Scientist: How does a small helical binder cover an oily patch of rings and aliphatic side chains while accommodating the charges around its rim? That is the problem posed by this polymerase beta nucleotidyltransferase domain-containing protein from the Bacteroidota/Chlorobiota group.

Target: MNILTQHIDQINKLCESNSVRNLFSFGSVNSNKFTIKSDIDLVVEIDDNDPISYAEKYFNLKFKLEELLHRRIDLLEQKAIRNRFLKSEIDRTKVIVYGKSNADLA

Starting binder, 72 residues: MLRKIAESILKEIEEEAKKNGFSDEMIKRLKDAFIKVVKEKAKNRGLDDKRELYEIRNIFLHAIEIFKEVNQ

The predicted pose of the binder on its target:
């Protein structure tokens, strides 16, 4: 059971309050390479078209997650990922943390 | 030193937003939001080095790039 699952109720509330559409974990947090010193790698899609509130929600989410988990959070923006190798690694290792899947649970 | 970096970043945000067609009102709102986030970071876990300011800068520059078509 990883650190994200242990705090999932509070993570869900933070995602709801920041208009998060999807939050995924990727990289070492999903593997046996994760240590007490590891950063937590997340990818987020925030559903907000106003650049001011978008940026504010991004940082509110990031800072509140760091406070909750007592760890540095590397929070990537799904919309801004342009490196094909990073995108491929994310797609191979990502695990849903919060989100409305493609209406699977509608 | 961090204040000088933050002031330089504010100029960068203004220049990038002007280049991408943001109004003076939106530029002011972007700059105010950057300051608010920096203050929130300082209260949360402290603001210890310039890397944290550049991380905040990058998100604001990304937001300008992502949403420039909305302002055209």
């Amino acid at each position: 059971m990883n650190i994200l699952t242990q705090h999932i109720d509070q993570i869900n509330k933070l995602c709801e309050s920041n208009s998060v559409r999807n939050l995924f974990s990727f990289g070492s947090v999903n593997s046996n390479k994760f240590t007490i010193k590891s950063d937590i790698d997340l990818v987020v899609e925030i559903d907000d078209n106003d650049p001011i509130s978008y940026a504010e929600k991004y940082f509110n989410l990031k800072f509140k997650l760091e406070e909750l988990l007592h760890r540095r959070i590397d929070l990537l923006e799904q919309k801004a990922i342009r490196n094909r190798f990073l995108k491929s690694e994310i797609d191979r290792t990502k695990v849903i943390v919060y989100g409305k899947s493609n209406a699977d649970l509608a | 030193m961090l204040r000088k970096i933050a002031e330089s970043i504010l100029k960068e945000i203004e220049e990038e937003a002007k280049k991408n067609g943001f109004s003076d009102e939106m530029i002011k709102r972007l700059k105010d939001a950057f300051i608010k986030v920096v203050k929130e970071k300082a209260k949360n876990r402290g603001l210890d080095d310039k890397r944290e300011l550049y991380e905040i800068r990058n998100i604001f520059l990304h937001a300008i790039e992502i949403f420039k078509e909305v302002n055209q």

Colleague: The binder meets that patch mainly with its second and third helices. Every structure and outcome here is computed, and none is measured.

Scientist: In the first round, binder A33 rests against target E56, and binder E55 forms a salt bridge with target R72. What happens with A33->N and E55->A?

Colleague: Predicted binding gets much weaker. N33 hydrogen-bonds to the backbone of target I52, but A55 cannot keep the salt bridge. Either substitution could be responsible.

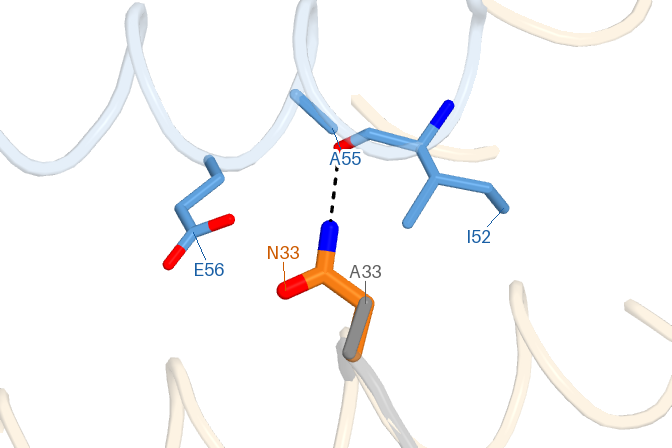
Binder A33->N near target I52, A55 and E56, with the old side chain gray, the new one orange and target residues blue. Here and below, any dashes link polar atoms that lie close in one sampled model; some don't hold up in repeat predictions, and the text doesn't count them.

Scientist: Binder I56 touches target F59, and binder F67 touches target N49, P51 and Y54. Would I56->L with F67->Y strengthen binding?

Colleague: No, it is predicted to weaken sharply. No reliable bound arrangement emerges, so there are no contacts to interpret.

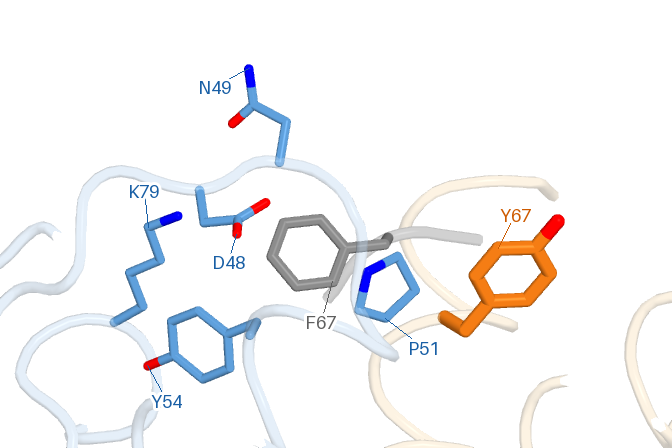
Binder F67->Y near target N49, P51 and Y54.

Scientist: Does I56->L alone, at that contact with target F59, outperform the best design so far?

Colleague: It underperforms badly in the prediction, again without a dependable complex. Leucine is similarly oily but branches farther from the backbone, so shape probably matters here.

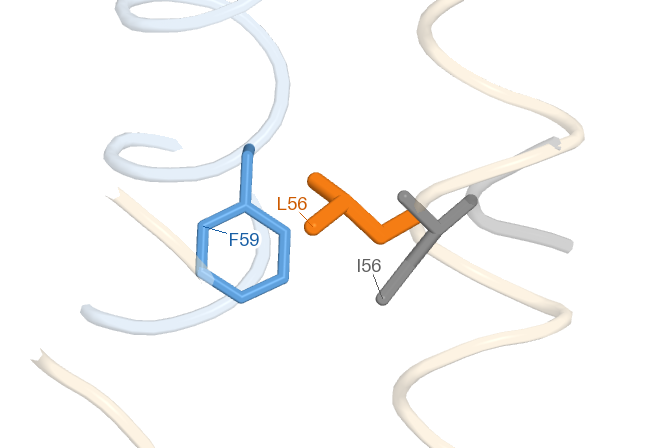
Binder I56->L near target F59.

Scientist: Does E55->D, shortening the binder's partner for target R72, make it stick better?

Colleague: No, modelled binding stays roughly where it was. D55 loses the salt bridge and only grazes target F59, suggesting that the bridge is dispensable.

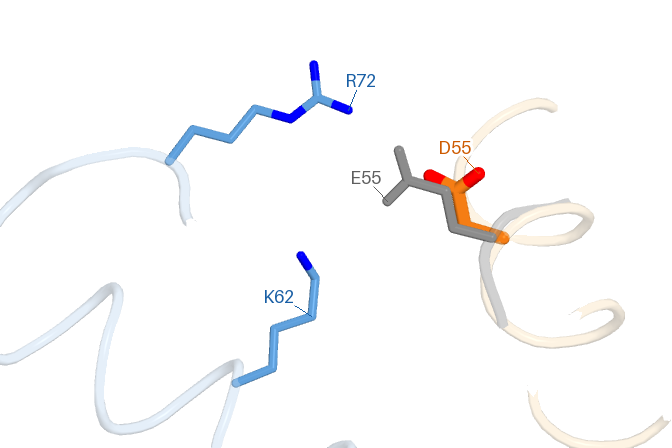
Binder E55->D near target K62 and R72.

Scientist: Binder I66 touches target K79, and binder F67 lies across target N49, P51 and Y54. Do I66->Y and F67->V help?

Colleague: Predicted binding stays about the same. Y66 keeps target K79, while V67 keeps only target P51. New contacts with target F63 and E66 may offset the losses.

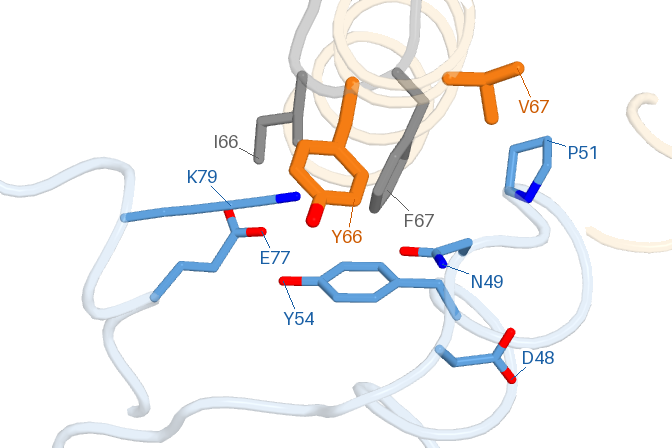
Binder I66->Y and F67->V near target N49, P51, Y54 and K79.

Scientist: Binder R45 skims target E66 and H70, while binder F60 sits on target A55 and F59. What happens with R45->Y and F60->R?

Colleague: Computed binding gets weaker. Y45 reaches target F63, and R60 hydrogen-bonds to the backbone of target P51. Those gains may not repay trading an oily ring for a charge.

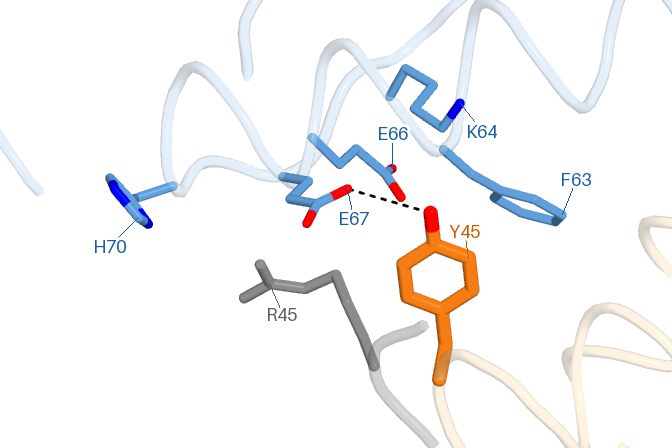
Binder R45->Y near target F63, E66 and H70.

Scientist: Binder V37 touches target F59 and F63, and binder I59 touches target A55, Y58, F59 and E77. Would V37->A with I59->P bind more strongly?

Colleague: No, it is expected to bind more weakly. A37 loses target F63, and P59 keeps only the target's Y58 and F59. Proline may also strain the helix.

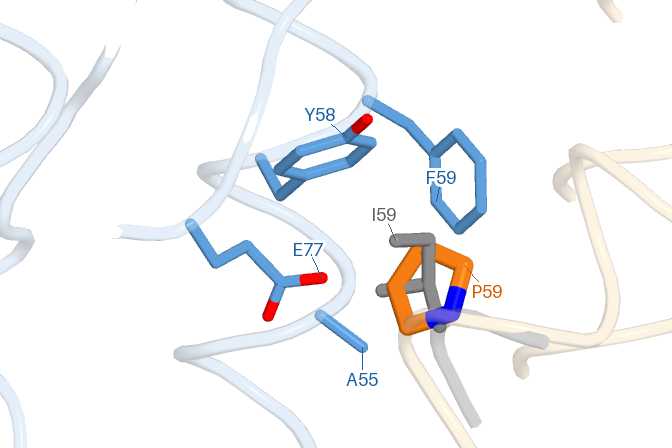
Binder I59->P near target A55, Y58, F59 and E77.

Scientist: Binder A33 rests on target E56. Does A33->V outperform the best design so far?

Colleague: It does in the prediction, and it is carried forward. V33 still touches target E56, while binder I66 gains target Y54, binder V70 gains target N49, and binder R45 pairs with target E66. Some other contacts go, so a slightly larger oily group may reseat the helices.

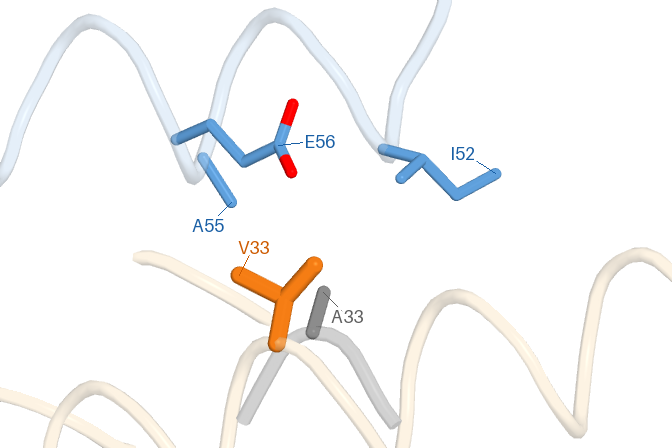
Binder A33->V near target I52, A55 and E56.

Scientist: Binder R45 now bonds to target E66 and the backbone of target F63, and binder A63 touches target P51. Do R45->I and A63->E improve the grip?

Colleague: No, predicted binding is worse. I45 has no lasting contact. E63 pairs with target K79 but sits near target E77, which loses its hydrogen bond to binder H62. Repulsion between the acids could contribute.

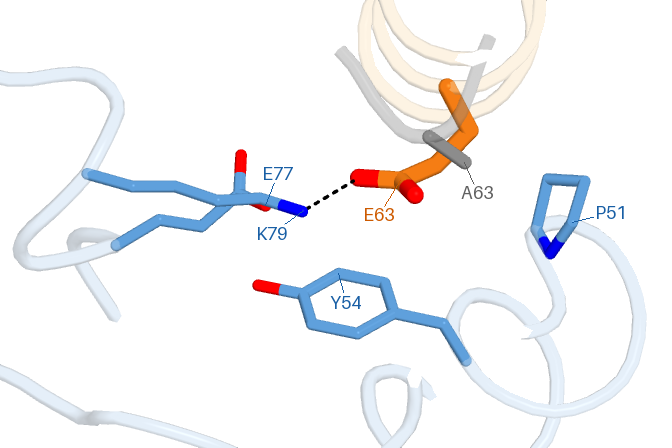
Binder A63->E near target P51, Y54, E77 and K79.

Scientist: Binder F60 covers target A55 and F59, and binder A63 meets target P51. Do F60->Y and A63->Y help?

Colleague: No, the design is predicted to bind far worse, with no trustworthy placement on the target. Crowding is plausible, but no contacts are available to confirm it.

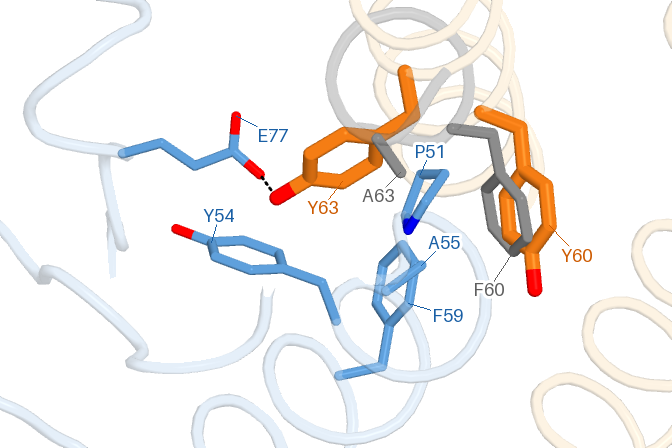
Binder F60->Y and A63->Y near target P51, Y54, A55 and F59.

Scientist: Binder I59 touches target Y58, F59 and E77, while binder E65 brushes target R82. What happens with I59->R and E65->L?

Colleague: Modelled binding gets much weaker. R59 forms a salt bridge with target E77, and L65 makes no stable contact. The binder shifts, losing contacts with target P51, I52 and F63, perhaps to accommodate the long arginine.

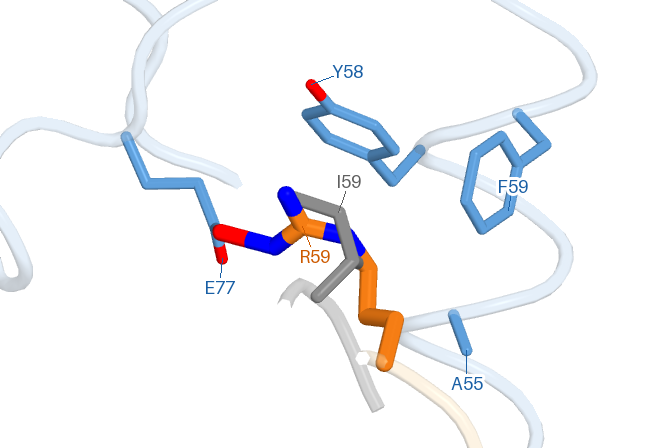
Binder I59->R near target A55, Y58, F59 and E77.

Scientist: Would E25->D with I59->V strengthen binding? Binder E25 has no consistent contact, and binder I59 has those same three partners.

Colleague: Yes, it is predicted to, and this becomes the best design so far. D25 stays off the target, and V59 keeps target Y58, F59 and E77. Valine may fit more easily, but the contacts don't explain the gain or separate the substitutions.

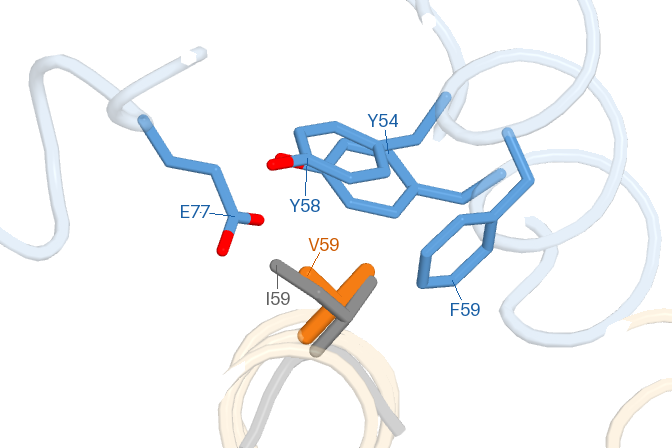
Binder I59->V near target Y58, F59 and E77.

Scientist: Binder M1 makes no regular contact, and binder V70 touches target N49. Do M1->S and V70->A outperform that design?

Colleague: Yes, by prediction, and both are kept. S1 is also free of the target, A70 retains target N49, and binder I66 now reaches it too. Less bulk may let the helix settle closer, though neither substitution appears alone.

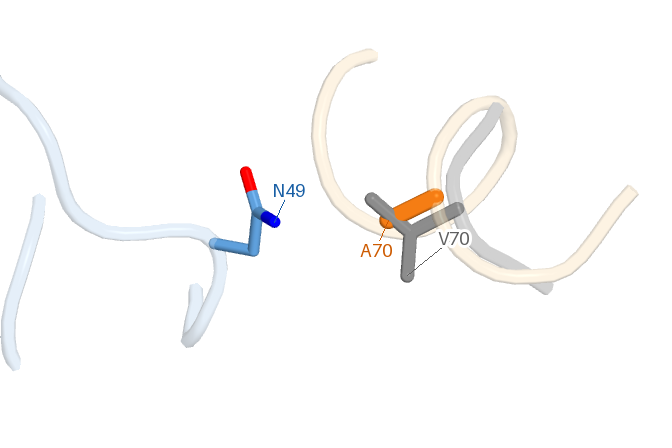
Binder V70->A near target N49.

Scientist: Binder I64 grazes target P51, and binder F67 presses against it. Do I64->V and F67->Q make it stick better?

Colleague: No, computed binding worsens. Both positions keep their contacts, though binder V33 loses one with target A55. Polar glutamine may suit the proline ring poorly.

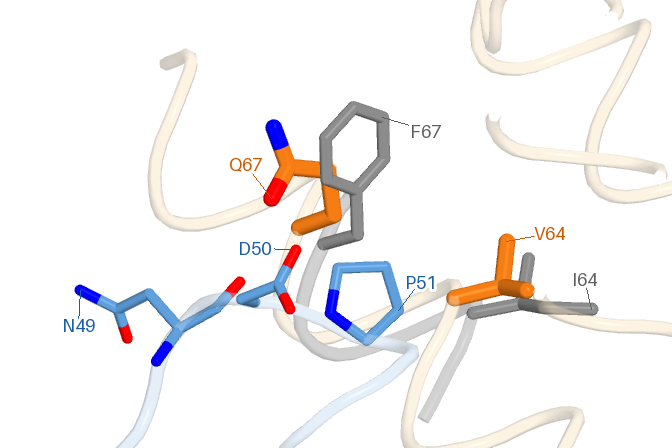
Binder I64->V and F67->Q near target N49, D50 and P51.

Scientist: Binder I66 touches target N49 and Y54. Does I66->D help?

Colleague: No, predicted binding falls steeply. D66 trades both contacts for a salt bridge with target K79. An exposed ion pair apparently cannot replace nonpolar cover here.

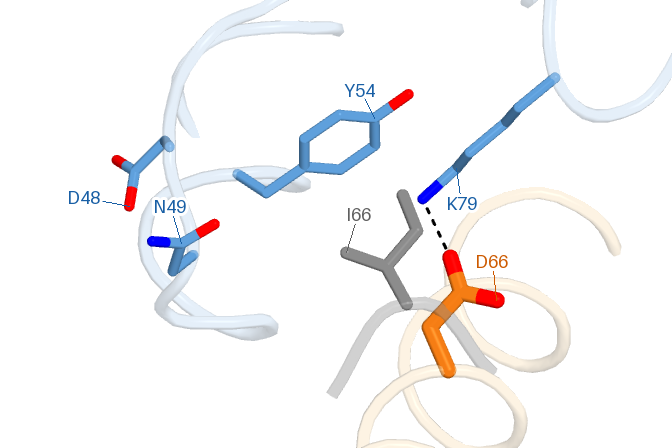
Binder I66->D near target N49, Y54 and K79.

Scientist: Binder E55 now only brushes target R72. What happens with E55->L?

Colleague: Very little, according to the prediction. L55 brushes the same residue. With aspartate also tolerated, this position looks peripheral, which casts suspicion on A33->N in the first round.

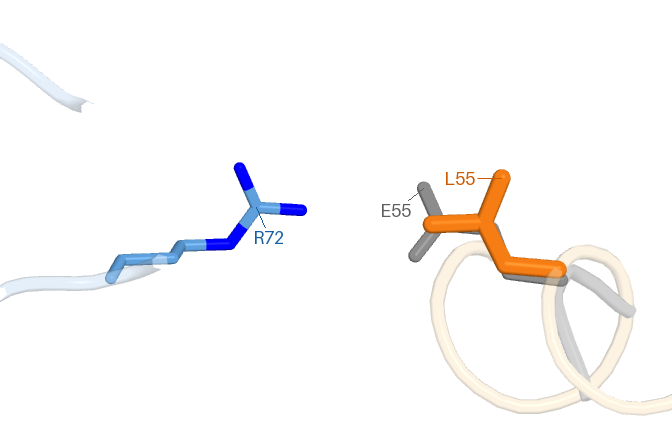
Binder E55->L near target R72.

Scientist: Binder V59 touches target Y58, F59 and E77, and binder A70 touches target N49. Would V59->T with A70->M bind more strongly?

Colleague: No, it is expected to bind far more weakly. The binder moves, T59 touches only target A55 and F59, M70 switches to target P51, and binder H62 loses its hydrogen bond. Either the added hydroxyl or the added bulk could be the cause.

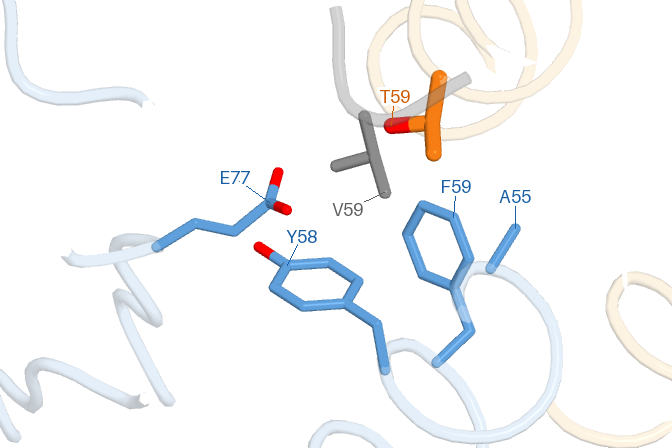
Binder V59->T near target A55, Y58, F59 and E77.

Scientist: Binder H62 hydrogen-bonds to target E77 and touches target K79 and A80. Does H62->R, with V59->P beside target Y58, F59 and E77, outperform the best design so far?

Colleague: It underperforms in the prediction. P59 keeps its partners, while R62 touches target Y54, E77 and K79 without the hydrogen bond. Losing that bond or putting proline in a helix could explain it.

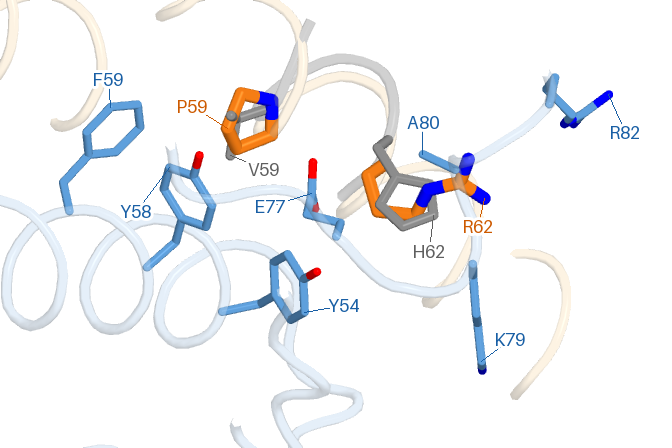
Binder V59->P and H62->R near target Y54, Y58, F59, E77 and K79.

Scientist: Binder F22, in a loop, and binder F67 both touch target P51. Do F22->R and F67->Y improve the grip?

Colleague: No, predicted binding is worse. Y67 stays on target P51, but R22 lets go. Losing one of the rings around that proline is a plausible cause.

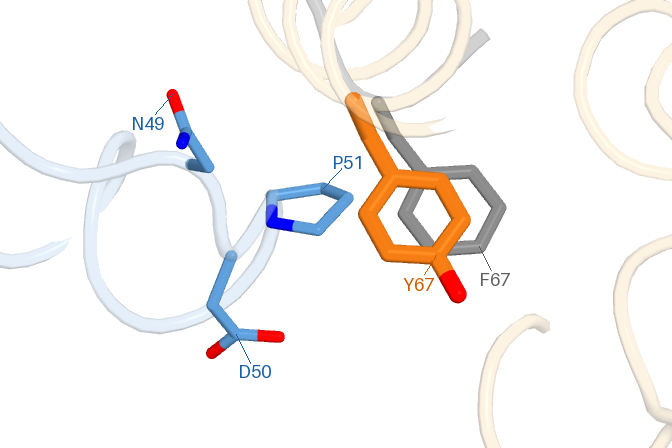
Binder F67->Y near target N49, D50 and P51.

Scientist: Which design comes out best overall?

Colleague: The one carrying M1->S, E25->D, A33->V, I59->V and V70->A. It is predicted to bind far better than the start, with a confidently modelled interface.

Final binder: SLRKIAESILKEIEEEAKKNGFSDDMIKRLKDVFIKVVKEKAKNRGLDDKRELYEIRNVFLHAIEIFKEANQ

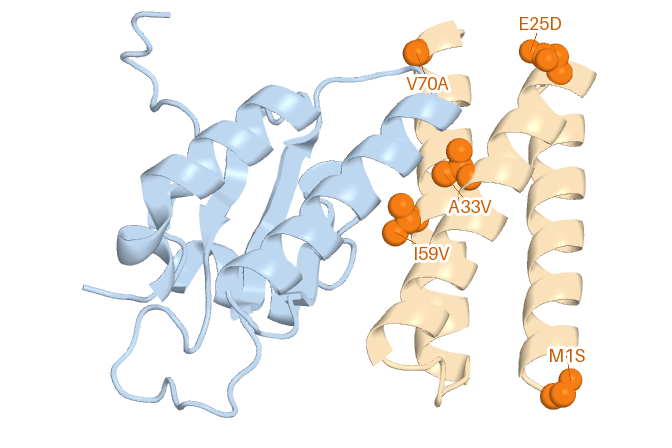
The final complex, with the target pale blue, the binder pale orange and side chains that differ from the start as orange spheres.

Scientist: So what does this target want from a binder?

Colleague: The predictions favor closely fitted nonpolar side chains. Binder V37, I56, V59 and F60 surround target F59, while binder F22, A63 and F67 cover target P51. They favor valine at binder position 33 against target A55 and E56, and a large uncharged residue at 66, where isoleucine covers target N49 and Y54. The best design also has a small residue at 70 and keeps binder H62 hydrogen-bonded to target E77, while binder position 55 is permissive.

The clearest substitutions to avoid are I56->L and I66->D. Paired substitutions also argue, less directly, against proline or polar groups at binder position 59 and against replacing F60 or A63. New salt bridges bring no predicted gain when they come at the expense of the oily contacts.